Editing an antibody Fv against a DUF1858 domain-containing protein

Target, a DUF1858 domain-containing protein from unclassified Bacillota: MNTISPEDTIYTICNAYPQVIDLLHDFGFTQIKQPMMIQTVGRYMTLKKGCEMRGFDYEELVRLLTSQGLSMEETI

Starting Fv: VH: EVKLQESGAELVKPGASVKLSCKASGYTFNNHFMDWVKQRPGQGLEWIGNIYPGLGFANYNEKFKNKATLTVDTSSSTAYMQLSSLTSDDSAVYYCARMAENTPDEEILIMEFWGQGTSVTVSS VL: DIVMTQSQKFMSTSVGDRVSITCKASQNIEDDLSWYQQKPGKSPKPLIYWASNRHTGVPDRFTGSRSGTDFTLTISNVQSEDLADYFCEQIFSSTPTFGAGTKLELK

Predicted complex (target, then binder):
């Protein structure tokens, strides 16, 4: 089972599951493929914070990742 | 040549606020985090936080979340740190710093470029 | 937070000696450790990143090593310009933390 924590950074997620890069890009994080973005900004950015900053629906993103075999760890 | 020029020394009263500046040159300001570090006399360094100017994206050490506010002015390539509700514990030298440039093959995770430091003294 | 412990605050040495400065992490941090040198009145300078890689321009007499959570900065053939404070830093977590420093002094 491929599991992601809500506290994981985009850097951690994309290194563990490289297929997530395309998923996040297609969802709307179009800057994720810019050179070194994952290695710099991605080290501090989480999926939830990224959604908040861009006005994206975080729960929709979680459902997308789950449909692709990446389950989100529950925080509560 | 990367250069970080900090503002001058500050003498302030307890309870006041101060805003420190760090003017950057020699690189694309918007594309690199600027880090802030505290050093008290006879004590080690403490990471305060950083800010990515191109996004205005700031991250804070939890210890400083209610003490420091990081901002930037991208038109002047200047980073700012405001310290609020000053106490004697805030008396320190404050540095701005930037990480070394990564190579295509390697992340170089060390702060290479440092400002000269700004001394803040909080006294009654 | 990850605590970085530099147990020796002061170390006395002589020019030409070999000294080792230690830093212990409170948990596994892989090789995500850096060393800095700071002389009085000056800003820190980079020495070692990834536990053992010398930064550009750092003399060969500076070497870094790791054994588990124990990290060592070794200075062979100490020179007078090496007398300074030395700090370790971990960057494994999203909140970097520093050791308290070790001051290298002449006997």
């Amino acid at each position: 089972m491929n599991t992601i924590s809500p506290e994981d950074t985009i850097y951690t997620i994309c290194n563990a599951y490289p297929q997530v890069i395309d998923l996040l890009h297609d969802f709307g994080f179009t800057q994720i493929k810019q050179p070194m973005m994952i290695q710099t900004v991605g080290r501090y950015m989480t999926l939830k914070k990224g959604c908040e900053m861009r006005g994206f629906d975080y729960e929709e993103l979680v459902r997308l990742l789950t449909s692709q075999g990446l389950s989100m760890e529950e925080t509560i | 040549e990367v250069k970080l020029q900090e503002s001058g020394a500050e003498l302030v009263k307890p309870g006041a606020s101060v805003k420190l500046s760090c003017k950057a040159s020699g690189y694309t300001f918007n594309n690199h985090f600027m880090d802030w570090v505290k050093q008290r006399p006879g004590q080690g360094l403490e990471w305060i936080g950083n800010i990515y100017p191109g996004l205005g994206f700031a991250n804070y050490n939890e210890k400083f979340k209610n003490k420091a506010t990081l901002t930037v002015d991208t038109s002047s390539s200047t980073a700012y740190m405001q310290l609020s509700s000053l106490t004697s514990d805030d008396s320190a030298v404050y540095y701005c710093a930037r990480m070394a440039e990564n190579t295509p093959d390697e992340e170089i995770l060390i702060m290479e470029f440092w400002g000269q430091g700004t001394s803040v003294t909080v006294s009654s | 937070d990850i605590v970085m412990t530099q147990s020796q605050k002061f170390m006395s040495t002589s020019v030409g000696d070999r000294v080792s400065i230690t830093c212990k992490a409170s948990q596994n941090i892989e090789d995500d450790l850096s060393w800095y040198q700071q002389k009085p009145g000056k800003s820190p300078k980079p020495l070692i990143y990834w536990a053992s890689n010398r930064h550009t321009g750092v003399p060969d007499r500076f070497t870094g090593s790791r054994s588990g959570t124990d990290f060592t900065l070794t200075i062979s053939n100490v020179q007078s310009e090496d007398l300074a404070d030395y700090f370790c830093e971990q960057i494994f977590s999203s909140t970097p933390t520093f050791g308290a420093g070790t001051k290298l002094e002449l006997k």

The site is largely helical. Heavy-chain Phe33 and Phe57 lie against target Val41 and Tyr44, heavy-chain Asn50 hydrogen-bonds to that tyrosine, and CDR-H3 reaches target Met36, Gln39 and Arg43. Numbering is sequential along each chain, not by an antibody scheme. All structures and binding changes are computed predictions, not measurements.

The first mutant carries heavy-chain E107D in CDR-H3, where the glutamate rests against target Gln39. Predicted binding is improved. Asp107 forms a salt bridge with target Arg43, so the shorter side chain probably places the same charge more usefully. This mutant becomes the incumbent.

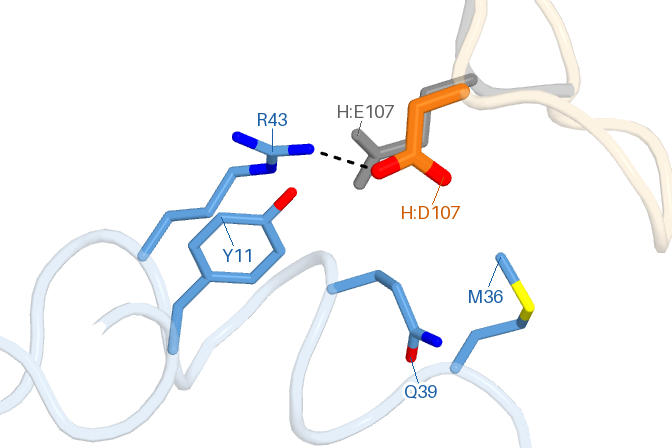
Heavy-chain E107D with target Tyr11, Met36, Gln39 and Arg43, showing the old side chain in gray, the new in orange and target residues in blue. Each close-up shows one of several predicted models, with close polar atoms joined by dashes; the description keeps to bonds found in a majority of the models.

Next come heavy-chain E101K and L109Y with light-chain D32W. Leu109 grazes target Arg43, and the other two have no stable contact. The modelled hold on the target is far weaker. No reliable pose emerges, so contacts cannot explain the loss, and the edits are dropped.

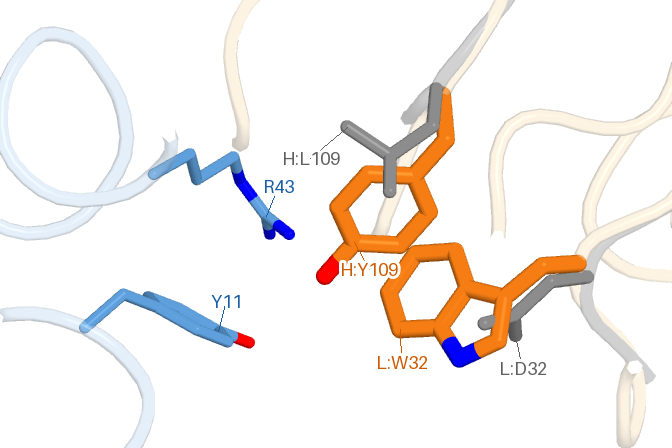
Heavy-chain L109Y and light-chain D32W, overlaid on the earlier design's pose, with target Tyr11 and Arg43.

Heavy-chain F33Y, D107A and L109V alter the CDR-H1 ring against target Val41 and Tyr44, the salt bridge to target Arg43, and the leucine beside it. In short, the prediction is much worse. The Fv cannot be placed with confidence. Losing the bridging charge is a plausible cause, though no edit is isolated, and the incumbent stays.

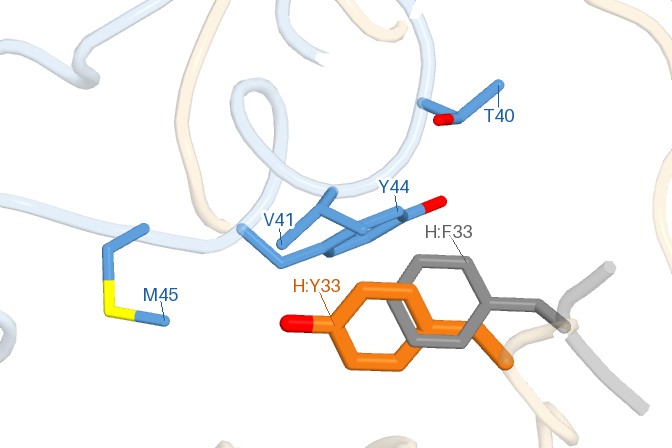
Heavy-chain F33Y with target Thr40, Val41, Tyr44 and Met45.

Heavy-chain Y52F, D107N and L109Q change a CDR-H2 tyrosine touching target Val41 and the same two neighbours of target Arg43. This mutant is predicted to underperform the incumbent by a wide margin, and its pose is uncertain. Asparagine keeps aspartate's shape without its charge, which may matter, but either other edit could contribute.

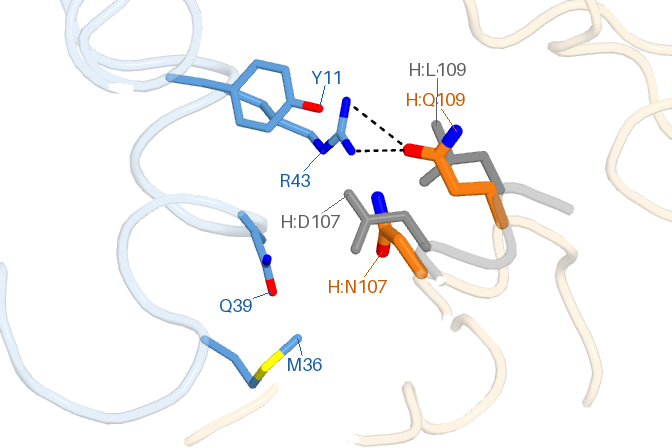
Heavy-chain D107N and L109Q with target Tyr11, Met36, Gln39 and Arg43.

Another mutant combines heavy-chain D105E, D107N and L109E. Asp105 has no lasting partner, while Asp107 pairs with target Arg43 and Leu109 brushes it. The computed call is greatly weakened binding, with no dependable pose. An acid at 109 apparently does not stand in for Asp107, although every mutant lacking that charge also changes Leu109.

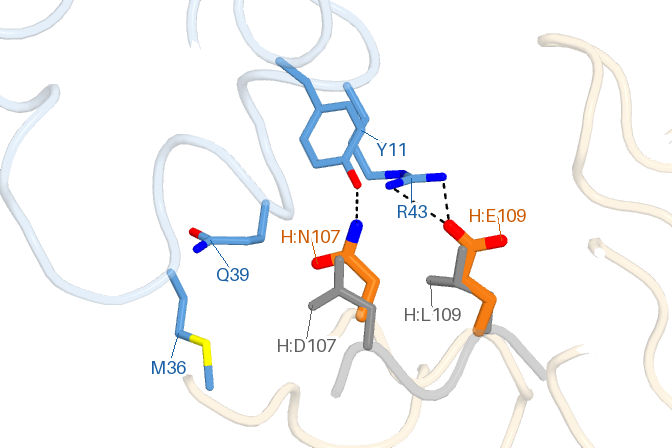
Heavy-chain D107N and L109E with target Tyr11, Met36, Gln39 and Arg43.

Heavy-chain M99Q in CDR-H3 joins light-chain D32W in CDR-L1 and P96H in CDR-L3. None of the old residues touches the target consistently. This Fv is predicted to bind more tightly. Gln99 hydrogen-bonds to target Arg43 and Tyr44, Trp32 lies against target Tyr11 and Arg43, and His96 touches and hydrogen-bonds to target Tyr44. Heavy-chain Asn50 and light-chain Ser94 also settle against that tyrosine, and heavy-chain Asn102 bonds to the backbone of target Gln39. Putting idle positions to work likely explains the gain, though the credit cannot be divided. All three edits enter the incumbent.

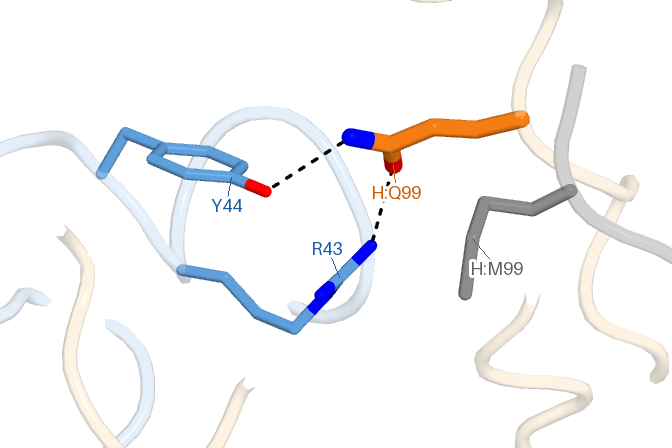
Heavy-chain M99Q with target Arg43 and Tyr44.

Heavy-chain D105E and L109Y come with light-chain D31N. Of the old residues only Leu109 has a steady partner, target Arg43. Predicted binding is impaired. The Fv adopts a different pose, with Tyr109 against target Gln34 and the other two still unengaged. The rearrangement may cost more than the new contact returns, and the edits are discarded.

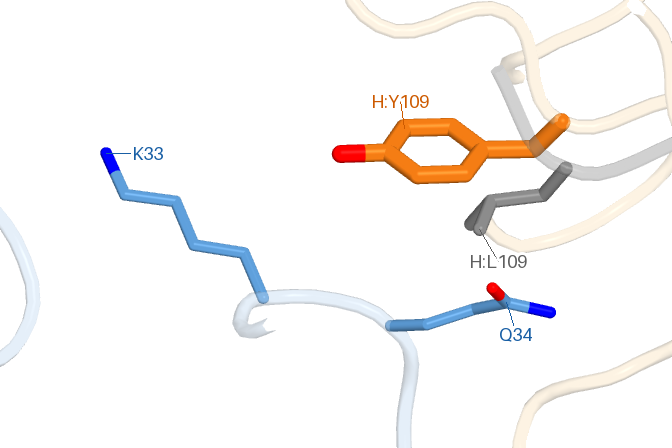
Heavy-chain L109Y with target Lys33 and Gln34, the old binder overlaid on the new pose.

Heavy-chain G56D, E101K and L109Y again alter two noncontacting positions and the leucine against target Arg43. The modelled hold is about unchanged. Tyr109 keeps the arginine contact, and the backbone of light-chain Ile91 gains a hydrogen bond to the same residue. Heavy-chain Lys101 and Tyr109 with light-chain Trp32 fared badly earlier, so their effect seems to depend on the surrounding sequence. The incumbent stays.

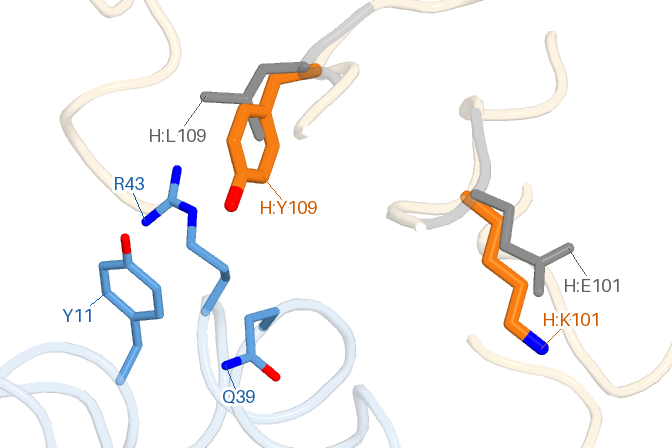
Heavy-chain L109Y and E101K with target Tyr11, Gln39 and Arg43.

Heavy-chain N59E is combined with light-chain W32Y and S94I. Asn59 and Ser94 both touch target Tyr44, while Trp32 meets target Tyr11 and Arg43. Summed up, the prediction is far worse. Glu59 makes a salt bridge with target Lys49 and Ile94 contacts target Thr9 and Tyr44, but Tyr32 only skims target Tyr11. The pose shifts, and heavy-chain Asn50 loses its hydrogen bond to target Tyr44. A new salt bridge apparently cannot repay that disturbance.

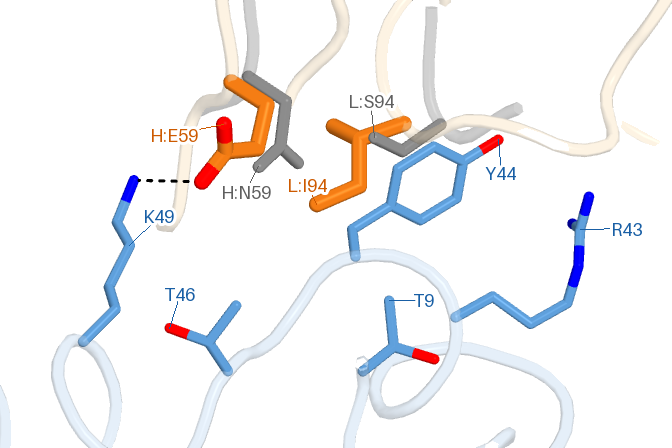
Light-chain S94I and heavy-chain N59E with target Thr9, Arg43, Tyr44, Thr46 and Lys49.

Light-chain D31N alone removes a CDR-L1 charge that has no regular target partner. The mutant is predicted to perform like the incumbent and is not kept. Asn31 is equally unengaged, which suggests that the earlier loss involving this edit came from its companions or their combination.

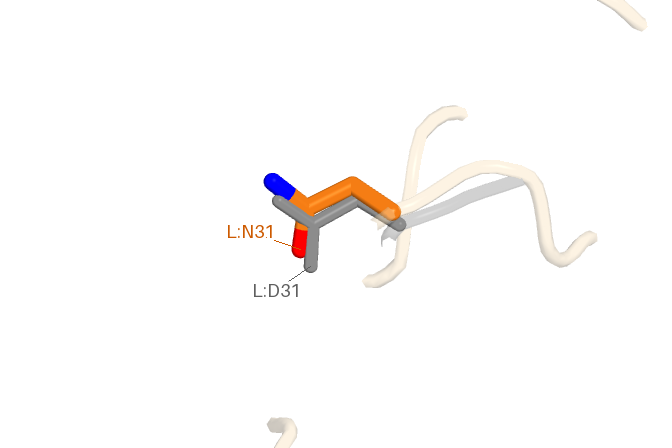
Light-chain D31N, with no target residue near enough to draw.

Heavy-chain N59I replaces the CDR-H2 asparagine beside target Tyr44. The computed call is sharply weakened binding. Ile59 still touches the tyrosine, so the contacts do not explain the result. Since the Glu59 mutant also fares poorly, this position may prefer a small, neutral, polar side chain.

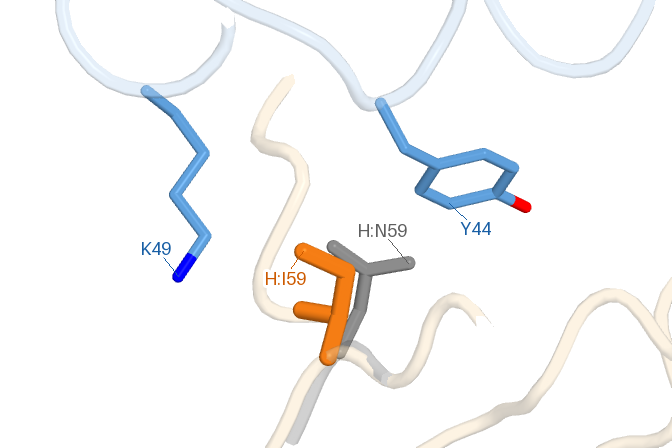
Heavy-chain N59I with target Tyr44 and Lys49.

Heavy-chain Y52H swaps the ring resting on target Val41. The Fv is expected to bind much more loosely. His52 hardly reaches the valine. Heavy-chain Asn102 loses its bond to target Gln39 and heavy-chain Pro104 leaves target Met36, although the light-chain Ile91 backbone gains a bond to target Arg43. A smaller, more polar ring probably covers this hydrophobic spot too poorly.

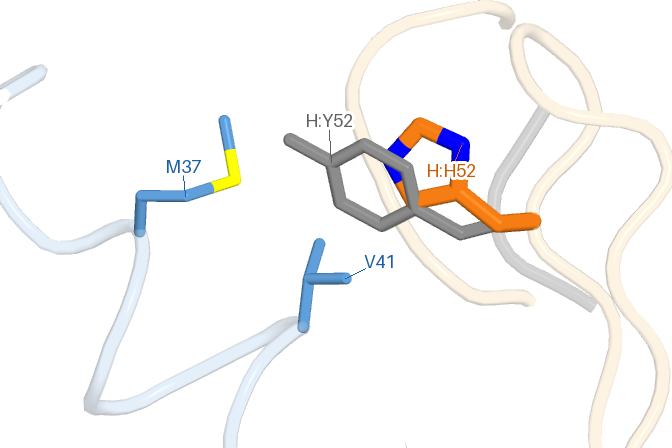
Heavy-chain Y52H with target Met37 and Val41.

Heavy-chain L55R, N102D and P104R replace residues that contact target Val41, Gln39 and Met36, respectively. Predicted binding is severely impaired, and no trustworthy pose results. Two nonpolar contacts become charged and an amide loses its hydrogen-bond donor. Any of these could be responsible, and none is kept.

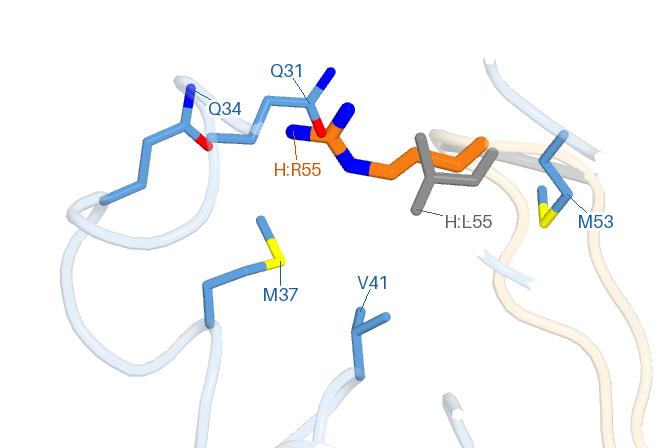
Heavy-chain L55R, overlaid on the earlier design's pose, with target Gln31, Gln34, Met37, Val41 and Met53.

Light-chain W32F changes the ring against target Tyr11 and Arg43. The modelled hold is essentially unchanged. Phe32 retains only the tyrosine contact, suggesting that an aromatic partner for target Tyr11 suffices here. The incumbent keeps Trp32.

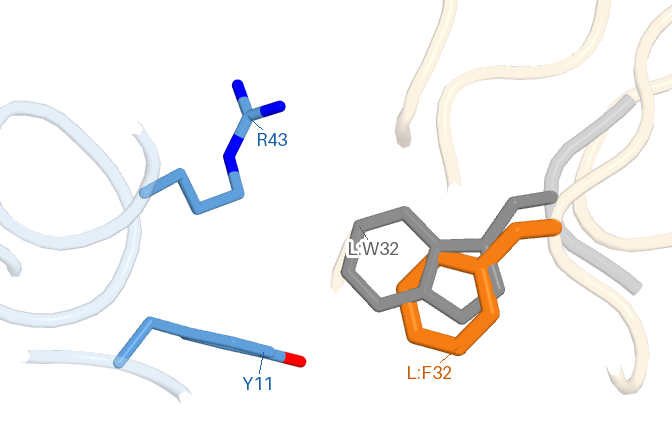
Light-chain W32F with target Tyr11 and Arg43.

Heavy-chain L109E puts an acid in place of the leucine lying along target Arg43. Put briefly, the prediction is far worse. Rather than pairing with the arginine, Glu109 touches and hydrogen-bonds to target Gln34. The pose shifts, and heavy-chain Asn50 loses its packing against target Tyr44. With leucine and sometimes tyrosine accepted, this position seems to need nonpolar surface against the arginine more than an opposite charge.

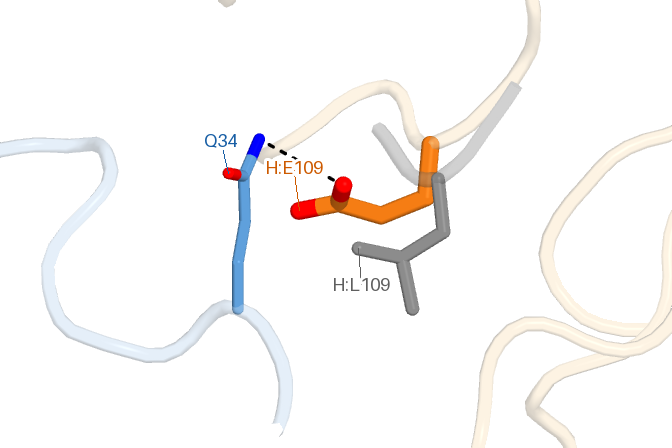
Heavy-chain L109E with target Gln34, the old binder overlaid on the new pose.

Heavy-chain Y52W comes with light-chain I91W and S94M. Tyr52 rests on target Val41, Ile91 grazes target Arg43, and Ser94 touches target Tyr44. This mutant is predicted to outperform the incumbent. Trp52 covers target Thr40 and Val41, Trp91 lies against target Arg43, and Met94 spans target Thr9, Tyr44 and Thr46. Heavy-chain Asn59 gains a hydrogen bond to target Lys49, while heavy-chain Asn50 loses packing against target Tyr44 but keeps its hydrogen bond. Larger side chains probably fill the interface more completely, though none is tested alone. All three edits are kept.

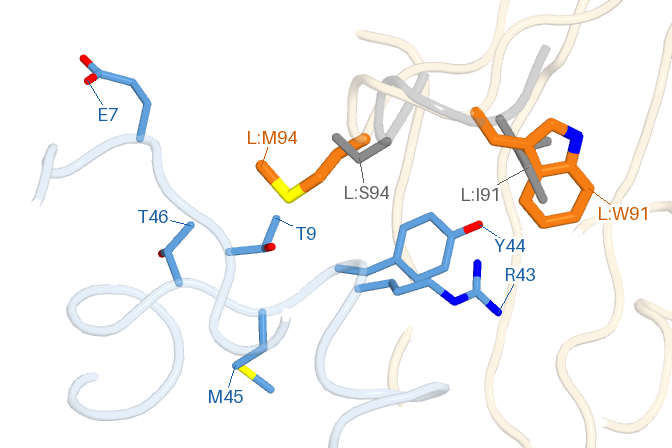
Light-chain S94M and I91W with target Thr9, Arg43, Tyr44 and Thr46.

That mutant is the best overall, with far better predicted binding than the start. It carries heavy-chain Y52W, M99Q and E107D, and light-chain D32W, I91W, S94M and P96H.

Final Fv: VH: EVKLQESGAELVKPGASVKLSCKASGYTFNNHFMDWVKQRPGQGLEWIGNIWPGLGFANYNEKFKNKATLTVDTSSSTAYMQLSSLTSDDSAVYYCARQAENTPDEDILIMEFWGQGTSVTVSS VL: DIVMTQSQKFMSTSVGDRVSITCKASQNIEDWLSWYQQKPGKSPKPLIYWASNRHTGVPDRFTGSRSGTDFTLTISNVQSEDLADYFCEQWFSMTHTFGAGTKLELK

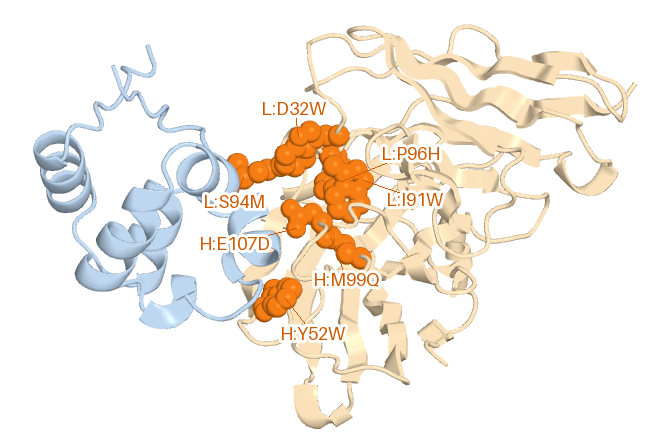
The final complex, with the target pale blue, the binder pale orange and side chains that differ from the start as orange spheres.

The predictions favor an interface centred on target Val41, Arg43 and Tyr44. The valine takes hydrophobic cover from heavy-chain Phe33, Leu55, Phe57 and a large aromatic at 52. The tyrosine takes hydrogen bonds from heavy-chain Asn50 and Gln99 and light-chain His96, with heavy-chain Asn59 and light-chain Met94 alongside. The arginine suits packing by heavy-chain Leu109 and light-chain Trp91, plus a hydrogen bond from heavy-chain Gln99. Target Tyr11 accepts tryptophan or phenylalanine at light-chain 32. Aspartate is favored over glutamate at heavy-chain 107, where it first bridges to target Arg43 and finally bonds to target Tyr11.

The predictions disfavor histidine at heavy-chain 52, isoleucine at 59 and glutamate at 109. Less certainly, because the edits come in groups, they argue against removing the charge at heavy-chain 107 or putting arginines against target Val41 and Met36. Every mutant that moves the pose is predicted to bind worse, even when it gains a salt bridge or hydrogen bond.